# Designing an antibody Fv against an archaeal TIGR04076 protein

The target is an archaeal protein of the TIGR04076 family, or possibly one domain of it. The site spans short strands, the loop between them and the edge of a helix.

Target sequence: MSEEKEVTTTIEVVDILEAGICNYGHEIGDKFEYPEERGKICSAAFHAIYPYALGINVGACFPWEEDKDSITVCCPDYKNPVVFKIARK

Starting Fv: VH: EVQLQQPGPVLVKPGPSVKISCKASGFTLTGPAVHWVKQSHGKSLEWIGLVKPRNGMIYYNQQFKGKATLTVDTSSSTAYMDLNSLTSEDSAVYYCTREIYDGEVREVWGTGTTVTVSS VL: QIVLTQSPALMAASPGEKVTITCSVSSSILTKTLHWYQQKSETSPKPWIYGASNLASGVPVRFSGSGSGTSYSLTISSMEAEDAATYYCQQAQEYPRTFGGGTKLEIK

Computed backbone of the complex, before any changes:
Amino acid sequence: MSEEKEVTTTIEVVDILEAGICNYGHEIGDKFEYPEERGKICSAAFHAIYPYALGINVGACFPWEEDKDSITVCCPDYKNPVVFKIARK
Amino acid sequence: EVQLQQPGPVLVKPGPSVKISCKASGFTLTGPAVHWVKQSHGKSLEWIGLVKPRNGMIYYNQQFKGKATLTVDTSSSTAYMDLNSLTSEDSAVYYCTREIYDGEVREVWGTGTTVTVSS
Amino acid sequence: QIVLTQSPALMAASPGEKVTITCSVSSSILTKTLHWYQQKSETSPKPWIYGASNLASGVPVRFSGSGSGTSYSLTISSMEAEDAATYYCQQAQEYPRTFGGGTKLEIK
Repeated sequence: MSEEKEVTTTIEVVDILEAGICNYGHEIGDKFEYPEERGKICSAAFHAIYPYALGINVGACFPWEEDKDSITVCCPDYKNPVVFKIARK
Repeated sequence: EVQLQQPGPVLVKPGPSVKISCKASGFTLTGPAVHWVKQSHGKSLEWIGLVKPRNGMIYYNQQFKGKATLTVDTSSSTAYMDLNSLTSEDSAVYYCTREIYDGEVREVWGTGTTVTVSS
Repeated sequence: QIVLTQSPALMAASPGEKVTITCSVSSSILTKTLHWYQQKSETSPKPWIYGASNLASGVPVRFSGSGSGTSYSLTISSMEAEDAATYYCQQAQEYPRTFGGGTKLEIK
């Protein structure tokens, strides 16, 4: 694991399921830098996605993901699940 | 009735700025973003950017960065677009748009503001 | 940025003719992010078809939309004079949001 290069971790809204409108205001295409912009994400959503964002940021790989540098997870809003792709570069 | 109210036509000189309002009626600007769109006469639609009332985030189309400034005043449920350094190329109709929910998701378009920049 | 190419730019149709307008997208997008608008002279664009295939409220059933990925179409099964307008496609997949160049549909 490289410790000399800082990992750039991004969180992107890639879909909104079911009814498809986020009452917080997330839209498909929204992008955030982790950790600097975590406060711009809906608090319920960030609560749910935080472990994955931390994991990506420190080098975790999720074996069920085809892209080892990313993971896709959603917020807990069952009526409008916002889908976040979390990726390092 | 759900509306986004914009001012009527404006005629302005090159150089100064113009500020266009977009006032929500029948709902409030509290969650979903307000988008702005430019339509030059006889041309297609260009997306300018958006402002999110909840967290203050703004995304600009790079082509309009520096030209347009987007703001929102949640207390008055009004979004604003300020166009600076006006030239004849800024002559267009400008629309605001926003999604609403009233039993289903719908998109509301403002009435449009025609800006004419004359010399 | 994602480019949407509409074809044809201009067409005319007689009453009763079937009309098909296409929108080619430069990279694959979710169908739920492809939208169509109708605009008549001197008015704002009206949402017409959302998510590629869902008719907005008040849109006549002679209109339909289809497609996926990079290829989408709007179809009028039987042209009527009131359908004369300019139609735009739009993607909401990524920023900047982008529109097609429009298809001006005239009645013969």

Numbering is sequential along each chain rather than following an antibody scheme. All structures and binding effects here are computed and have not been tested experimentally. Each step modifies the incumbent, the best design up to that point.

## Light-chain Y95F/R97E

Given light-chain Y95F/R97E, the variant is expected to fall far short of the incumbent, the starting Fv, in binding. In CDR-L3, Phe95 lacks the hydroxyl that bonded to target Asp30. Arg97 paired with target Glu27 and bonded to the Ile28 backbone, whereas Glu97 puts a negative charge beside Glu27, probably repelling it.

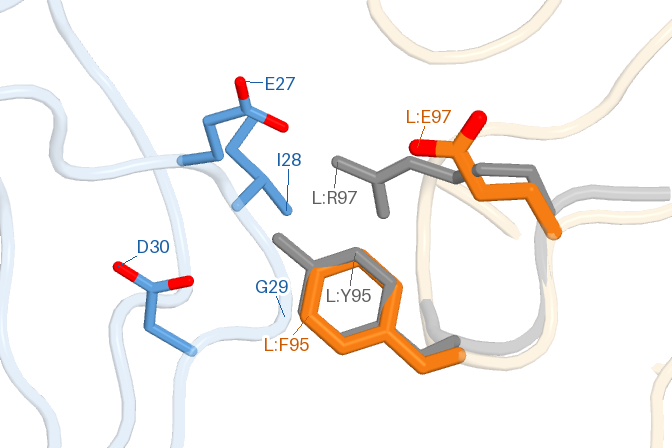
Light-chain Y95F/R97E near target Glu27, Ile28 and Asp30, with old side chains gray, new ones orange and target residues blue. Each close-up shows one of several predicted models, with close polar atoms joined by dashes; the discussion ignores those that don't recur across predictions.

## Heavy-chain E99G/E104K

Benchmarked against the incumbent, heavy-chain E99G/E104K ranks about equally for predicted binding and is not kept. In CDR-H3, Glu99 only grazed target Ile21, and neither Gly99 nor either residue at 104 holds a contact, so little changes at the interface.

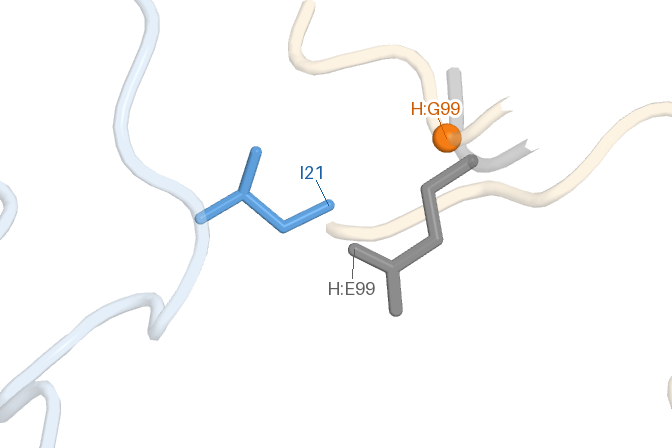
Heavy-chain E99G near target Ile21.

## Heavy-chain K52N/N55W and light-chain L30E/A92I

Predicted binding after heavy-chain K52N/N55W and light-chain L30E/A92I is much weaker. In CDR-H2, Asn52 keeps the hydrogen bond to the target's Gly25 backbone but cannot replace lysine's salt bridge with Asp30. Trp55 trades a bond to the target's Lys40 backbone for contact with Tyr24. Light-chain Glu30 leaves target Asp15, plausibly through like charge, while position 92 stays marginal.

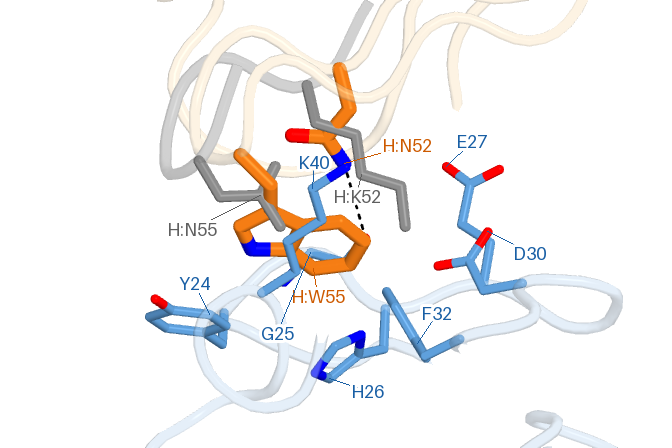
Heavy-chain K52N/N55W near target Tyr24, Gly25, Asp30 and Lys40.

## Heavy-chain G31N/E99L

Against the target, the heavy-chain G31N/E99L form is predicted to perform better than the incumbent and replaces it. In CDR-H1, Asn31 adds a hydrogen bond to the target's Asn23 backbone, which glycine only skimmed. Leu99 still just brushes target Ile21, though it may suit that hydrophobic neighbor better than glutamate. Either swap could be responsible.

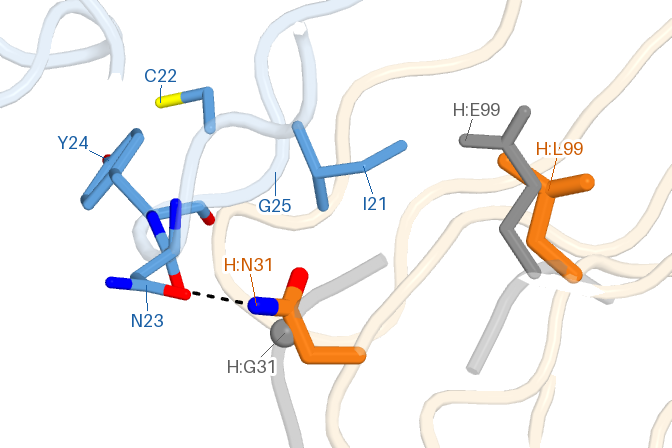
Heavy-chain G31N/E99L near target Ile21 and Asn23.

## Light-chain K32D/Y95W

Given light-chain K32D/Y95W, the variant is expected to bind far less well than the incumbent. Lys32 in CDR-L1 paired with target Asp15 and bonded to the Ile16 backbone, while Tyr95 bonded to target Asp30. The variant cannot be placed reliably, so its contacts are unknown, but an aspartate facing Asp15 is a plausible liability.

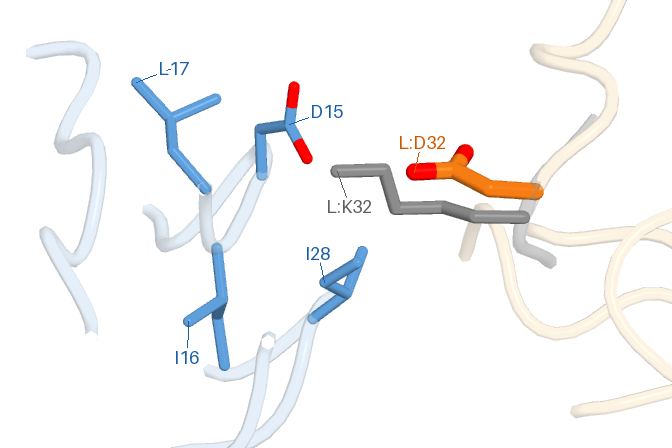
Light-chain K32D, laid onto the earlier design's pose, near target Asp15 and Ile16.

## Heavy-chain V34T/Y101N/G103D/E107I

Heavy-chain V34T/Y101N/G103D/E107I ranks above the incumbent for predicted binding and is carried forward. Of these positions, only 101 reaches the target, with the new asparagine grazing Asn23. Heavy-chain Leu99 now rests against target Ile21, while heavy-chain Asn31 loses its hydrogen bond. The contacts do not clearly explain the gain, which may come from loop shape.

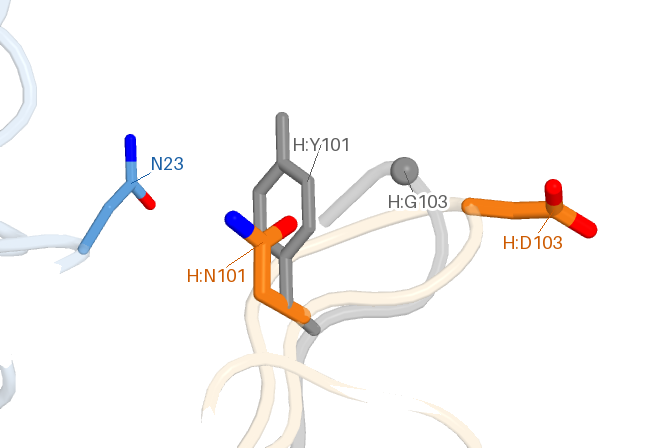
Heavy-chain Y101N/G103D near target Asn23.

## Heavy-chain Y59N and light-chain R97V

Modeled binding after heavy-chain Y59N and light-chain R97V is weaker. Tyr59 in CDR-H2 bonded to the target's Lys31 backbone, which the shorter asparagine apparently cannot reach. Val97 has neither the charge nor the donors that arginine offered target Glu27 and Ile28.

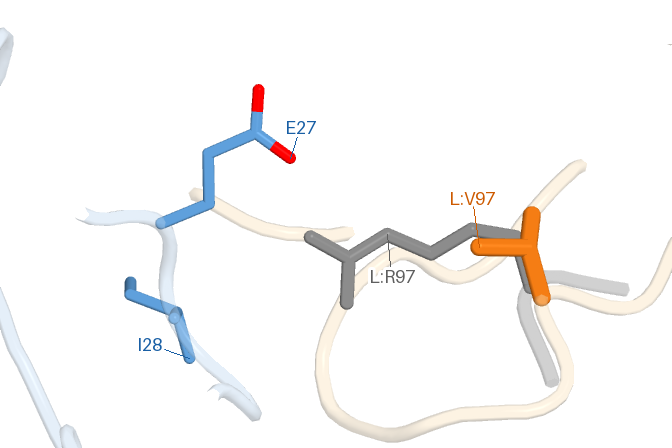
Light-chain R97V near target Glu27 and Ile28.

## Heavy-chain M57Q and light-chain R97S

The form with heavy-chain M57Q and light-chain R97S is predicted to perform worse than the incumbent. Gln57 lies against target Phe32 and Lys40 as methionine did, while Ser97 loses hold of target Glu27 and Ile28. The missing arginine is the likelier cause, although the swaps are not separated.

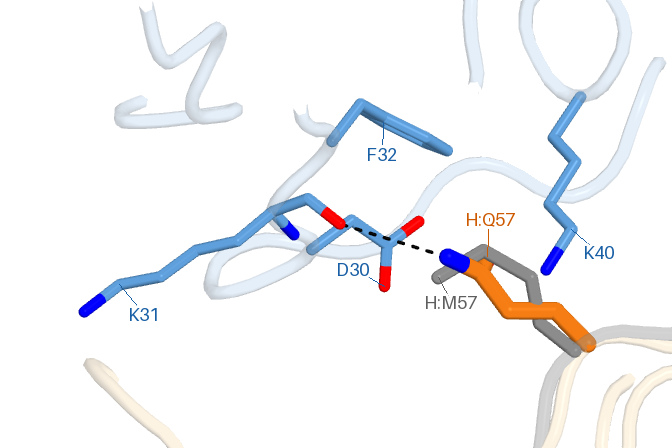
Heavy-chain M57Q near target Phe32 and Lys40.

## Heavy-chain Y59F/L99Y and light-chain E94P/R97S

Given heavy-chain Y59F/L99Y and light-chain E94P/R97S, the variant is expected to trail the incumbent by a wide margin. Phe59 has no hydroxyl for the target's Lys31 backbone, and Tyr99 meets target Ile21 more loosely than leucine. Pro94 drops a faint contact with target Gly29, and Ser97 again makes none. Light-chain Tyr95 shifts from target Asp30 to Glu27, evidently without compensating.

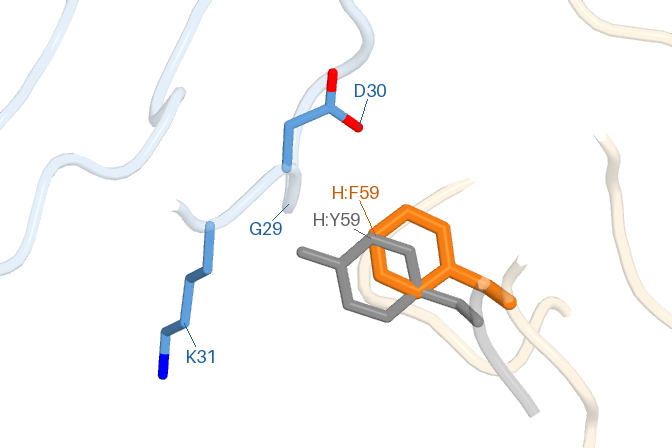
Heavy-chain Y59F near target Asp30 and Lys31.

## Light-chain L30I/R97M

Benchmarked against the incumbent, light-chain L30I/R97M ranks far lower for predicted binding. Ile30 only skims target Asp15, where leucine sat snugly. Met97 is long but uncharged and makes no lasting contact, suggesting that length cannot replace arginine's polar tip beside target Glu27.

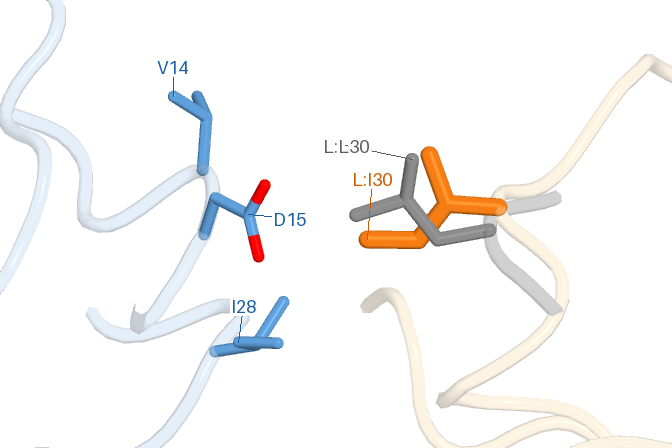
Light-chain L30I near target Val14, Asp15 and Ile28.

## Heavy-chain Y59R and light-chain L30Y/A92P/Y95N

Computed binding after heavy-chain Y59R and light-chain L30Y/A92P/Y95N is weaker. Arg59 keeps the bond to the target's Lys31 backbone and pairs with Glu37, but approaches the positive Lys40. Tyr30 contacts target Val14 instead of Asp15, Pro92 stays peripheral, and Asn95 gives up target Asp30. Light-chain Lys32 also loses its backbone bond, so the losses probably outweigh the new salt bridge.

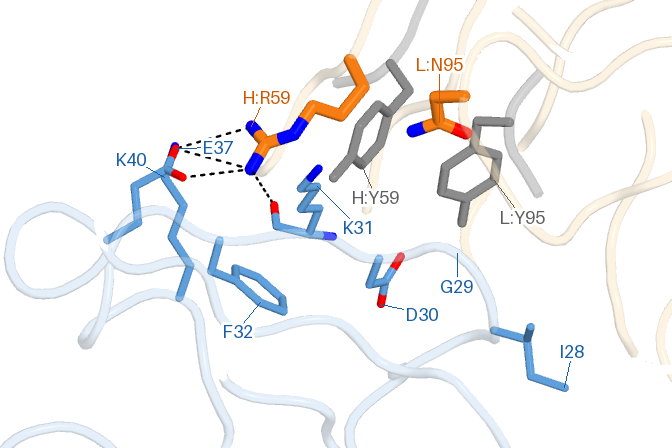
Heavy-chain Y59R and light-chain Y95N near target Asp30, Lys31, Glu37 and Lys40.

## Heavy-chain Y59F and light-chain K32L

Against the target, the form with heavy-chain Y59F and light-chain K32L is predicted to perform far worse than the incumbent. Phe59 again forfeits the bond to target Lys31. Leu32 finds target Ala19 but abandons Asp15 and the Ile16 backbone. Both swaps strip a hydrogen-bond donor from a position that seems to need one.

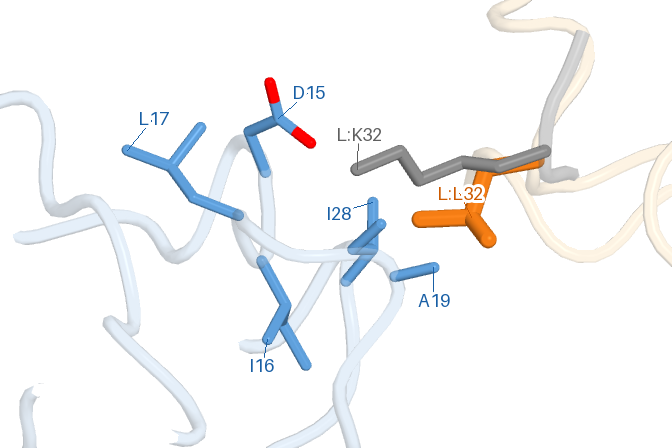
Light-chain K32L near target Asp15, Ile16 and Ala19.

## Heavy-chain A33G/L50V

Given heavy-chain A33G/L50V, the variant is expected to surpass the incumbent in binding, and it takes over. Both positions shrink and continue to graze target Glu27. Heavy-chain Lys52 gains a salt bridge with that glutamate, while heavy-chain Met57 and Tyr59 settle against target Glu37 and Lys31, respectively. The smaller residues may let CDR-H2 seat more closely.

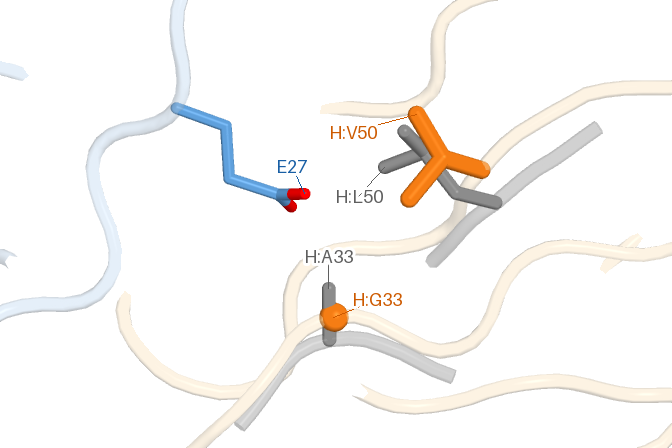
Heavy-chain A33G/L50V near target Glu27.

## Heavy-chain K52N/P53F/R54Q/V105P

Heavy-chain K52N/P53F/R54Q/V105P ranks far below the incumbent for predicted binding. Asn52 retains the bond to target Gly25 but loses the salt bridges with Glu27 and Asp30, the likeliest cost. Gln54 and Pro105 preserve contact with target Tyr24 and Ile21. Phe53 stays off the target, though removing proline could reshape the loop.

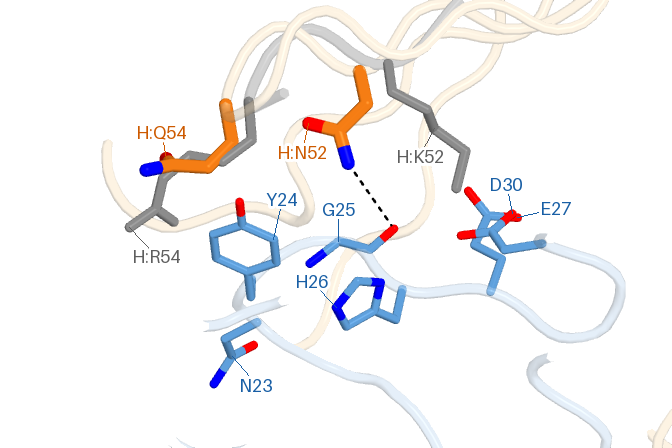
Heavy-chain K52N/R54Q near target Tyr24, Gly25, Glu27 and Asp30.

## Heavy-chain K52R/Y59H

Predicted binding after heavy-chain K52R/Y59H is weaker. Arg52 still engages target Gly25 and Asp30 but misses Glu27, so positive charge alone may not suffice. His59 loses tyrosine's contacts with target Asp30 and Lys31, and heavy-chain Asn55 releases target Lys40.

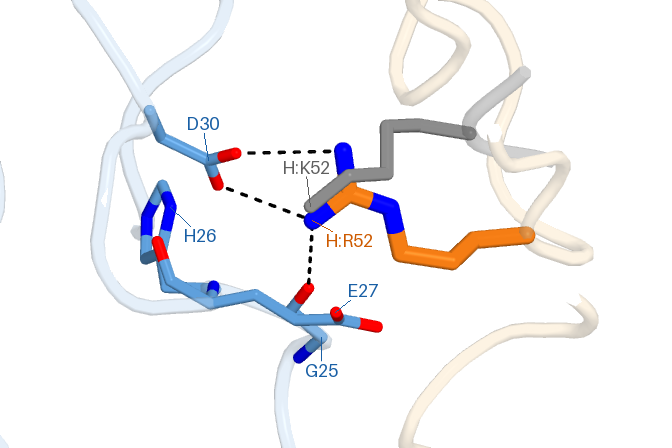
Heavy-chain K52R near target Gly25, Glu27 and Asp30.

## Heavy-chain N55Q/V105Y

Against the target, the heavy-chain N55Q/V105Y form is predicted to perform worse than the incumbent. Asn55 exchanged hydrogen bonds with target Lys40, whereas the longer glutamine bonds to the Tyr24 backbone instead. Tyr105 meets target Ile21 as valine did. Heavy-chain Met57 and Tyr59 also lose some packing, suggesting a shift in CDR-H2.

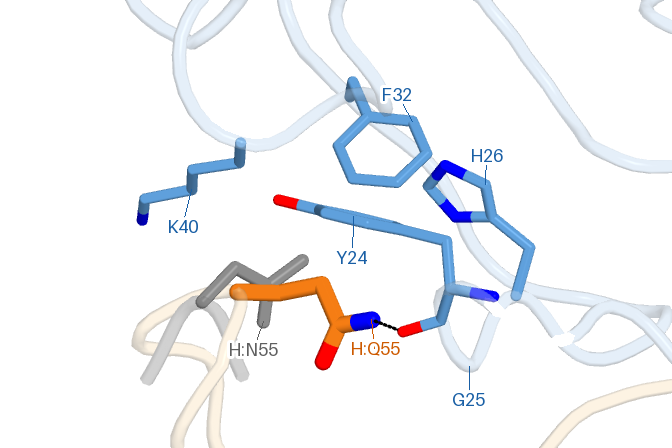
Heavy-chain N55Q near target Tyr24 and Lys40.

## The resulting design

The best design carries heavy-chain G31N/A33G/V34T/L50V/E99L/Y101N/G103D/E107I and the original light chain. It is predicted to bind far better than the start, with a confidently modeled interface.

Final Fv: VH: EVQLQQPGPVLVKPGPSVKISCKASGFTLTNPGTHWVKQSHGKSLEWIGVVKPRNGMIYYNQQFKGKATLTVDTSSSTAYMDLNSLTSEDSAVYYCTRLINDDEVRIVWGTGTTVTVSS VL: QIVLTQSPALMAASPGEKVTITCSVSSSILTKTLHWYQQKSETSPKPWIYGASNLASGVPVRFSGSGSGTSYSLTISSMEAEDAATYYCQQAQEYPRTFGGGTKLEIK

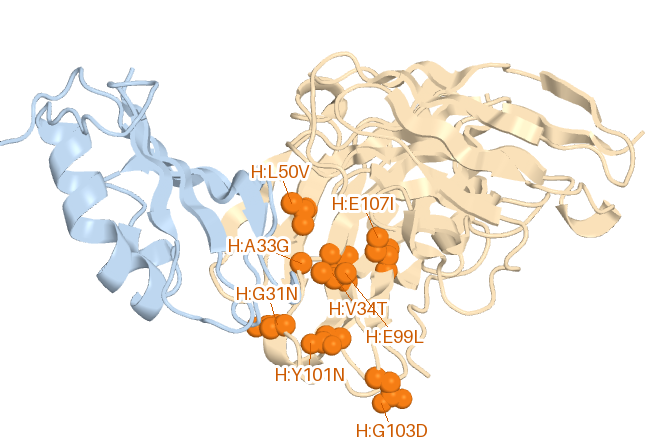
The final complex, with the target pale blue, the binder pale orange and side chains that differ from the start as orange spheres.

## What this target wants

The predictions favor positive charges and hydrogen-bond donors facing the target's acidic residues. Heavy-chain Lys52 bridges target Glu27 and Asp30, supported by heavy-chain His35 at Glu27 and light-chain Tyr95 at Asp30. Light-chain Lys32 pairs with target Asp15, with light-chain Leu30 packed alongside. Light-chain Arg97 bonds to the target's Ile28 backbone, and every variant replacing it ranks lower, although its Glu27 salt bridge is absent from the final model.

On the heavy chain, the models also favor Tyr59 for the target's Lys31 backbone, a short amide at 55 for Lys40, and aliphatic residues at 99 and 105 against Ile21. Small residues at 33 and 50 appear helpful together.

The predictions argue against acids facing target Asp15 or Glu27, and against removing the polar tips of these lysines, arginine and tyrosines. Since every step combines swaps, these preferences for individual positions remain inferences.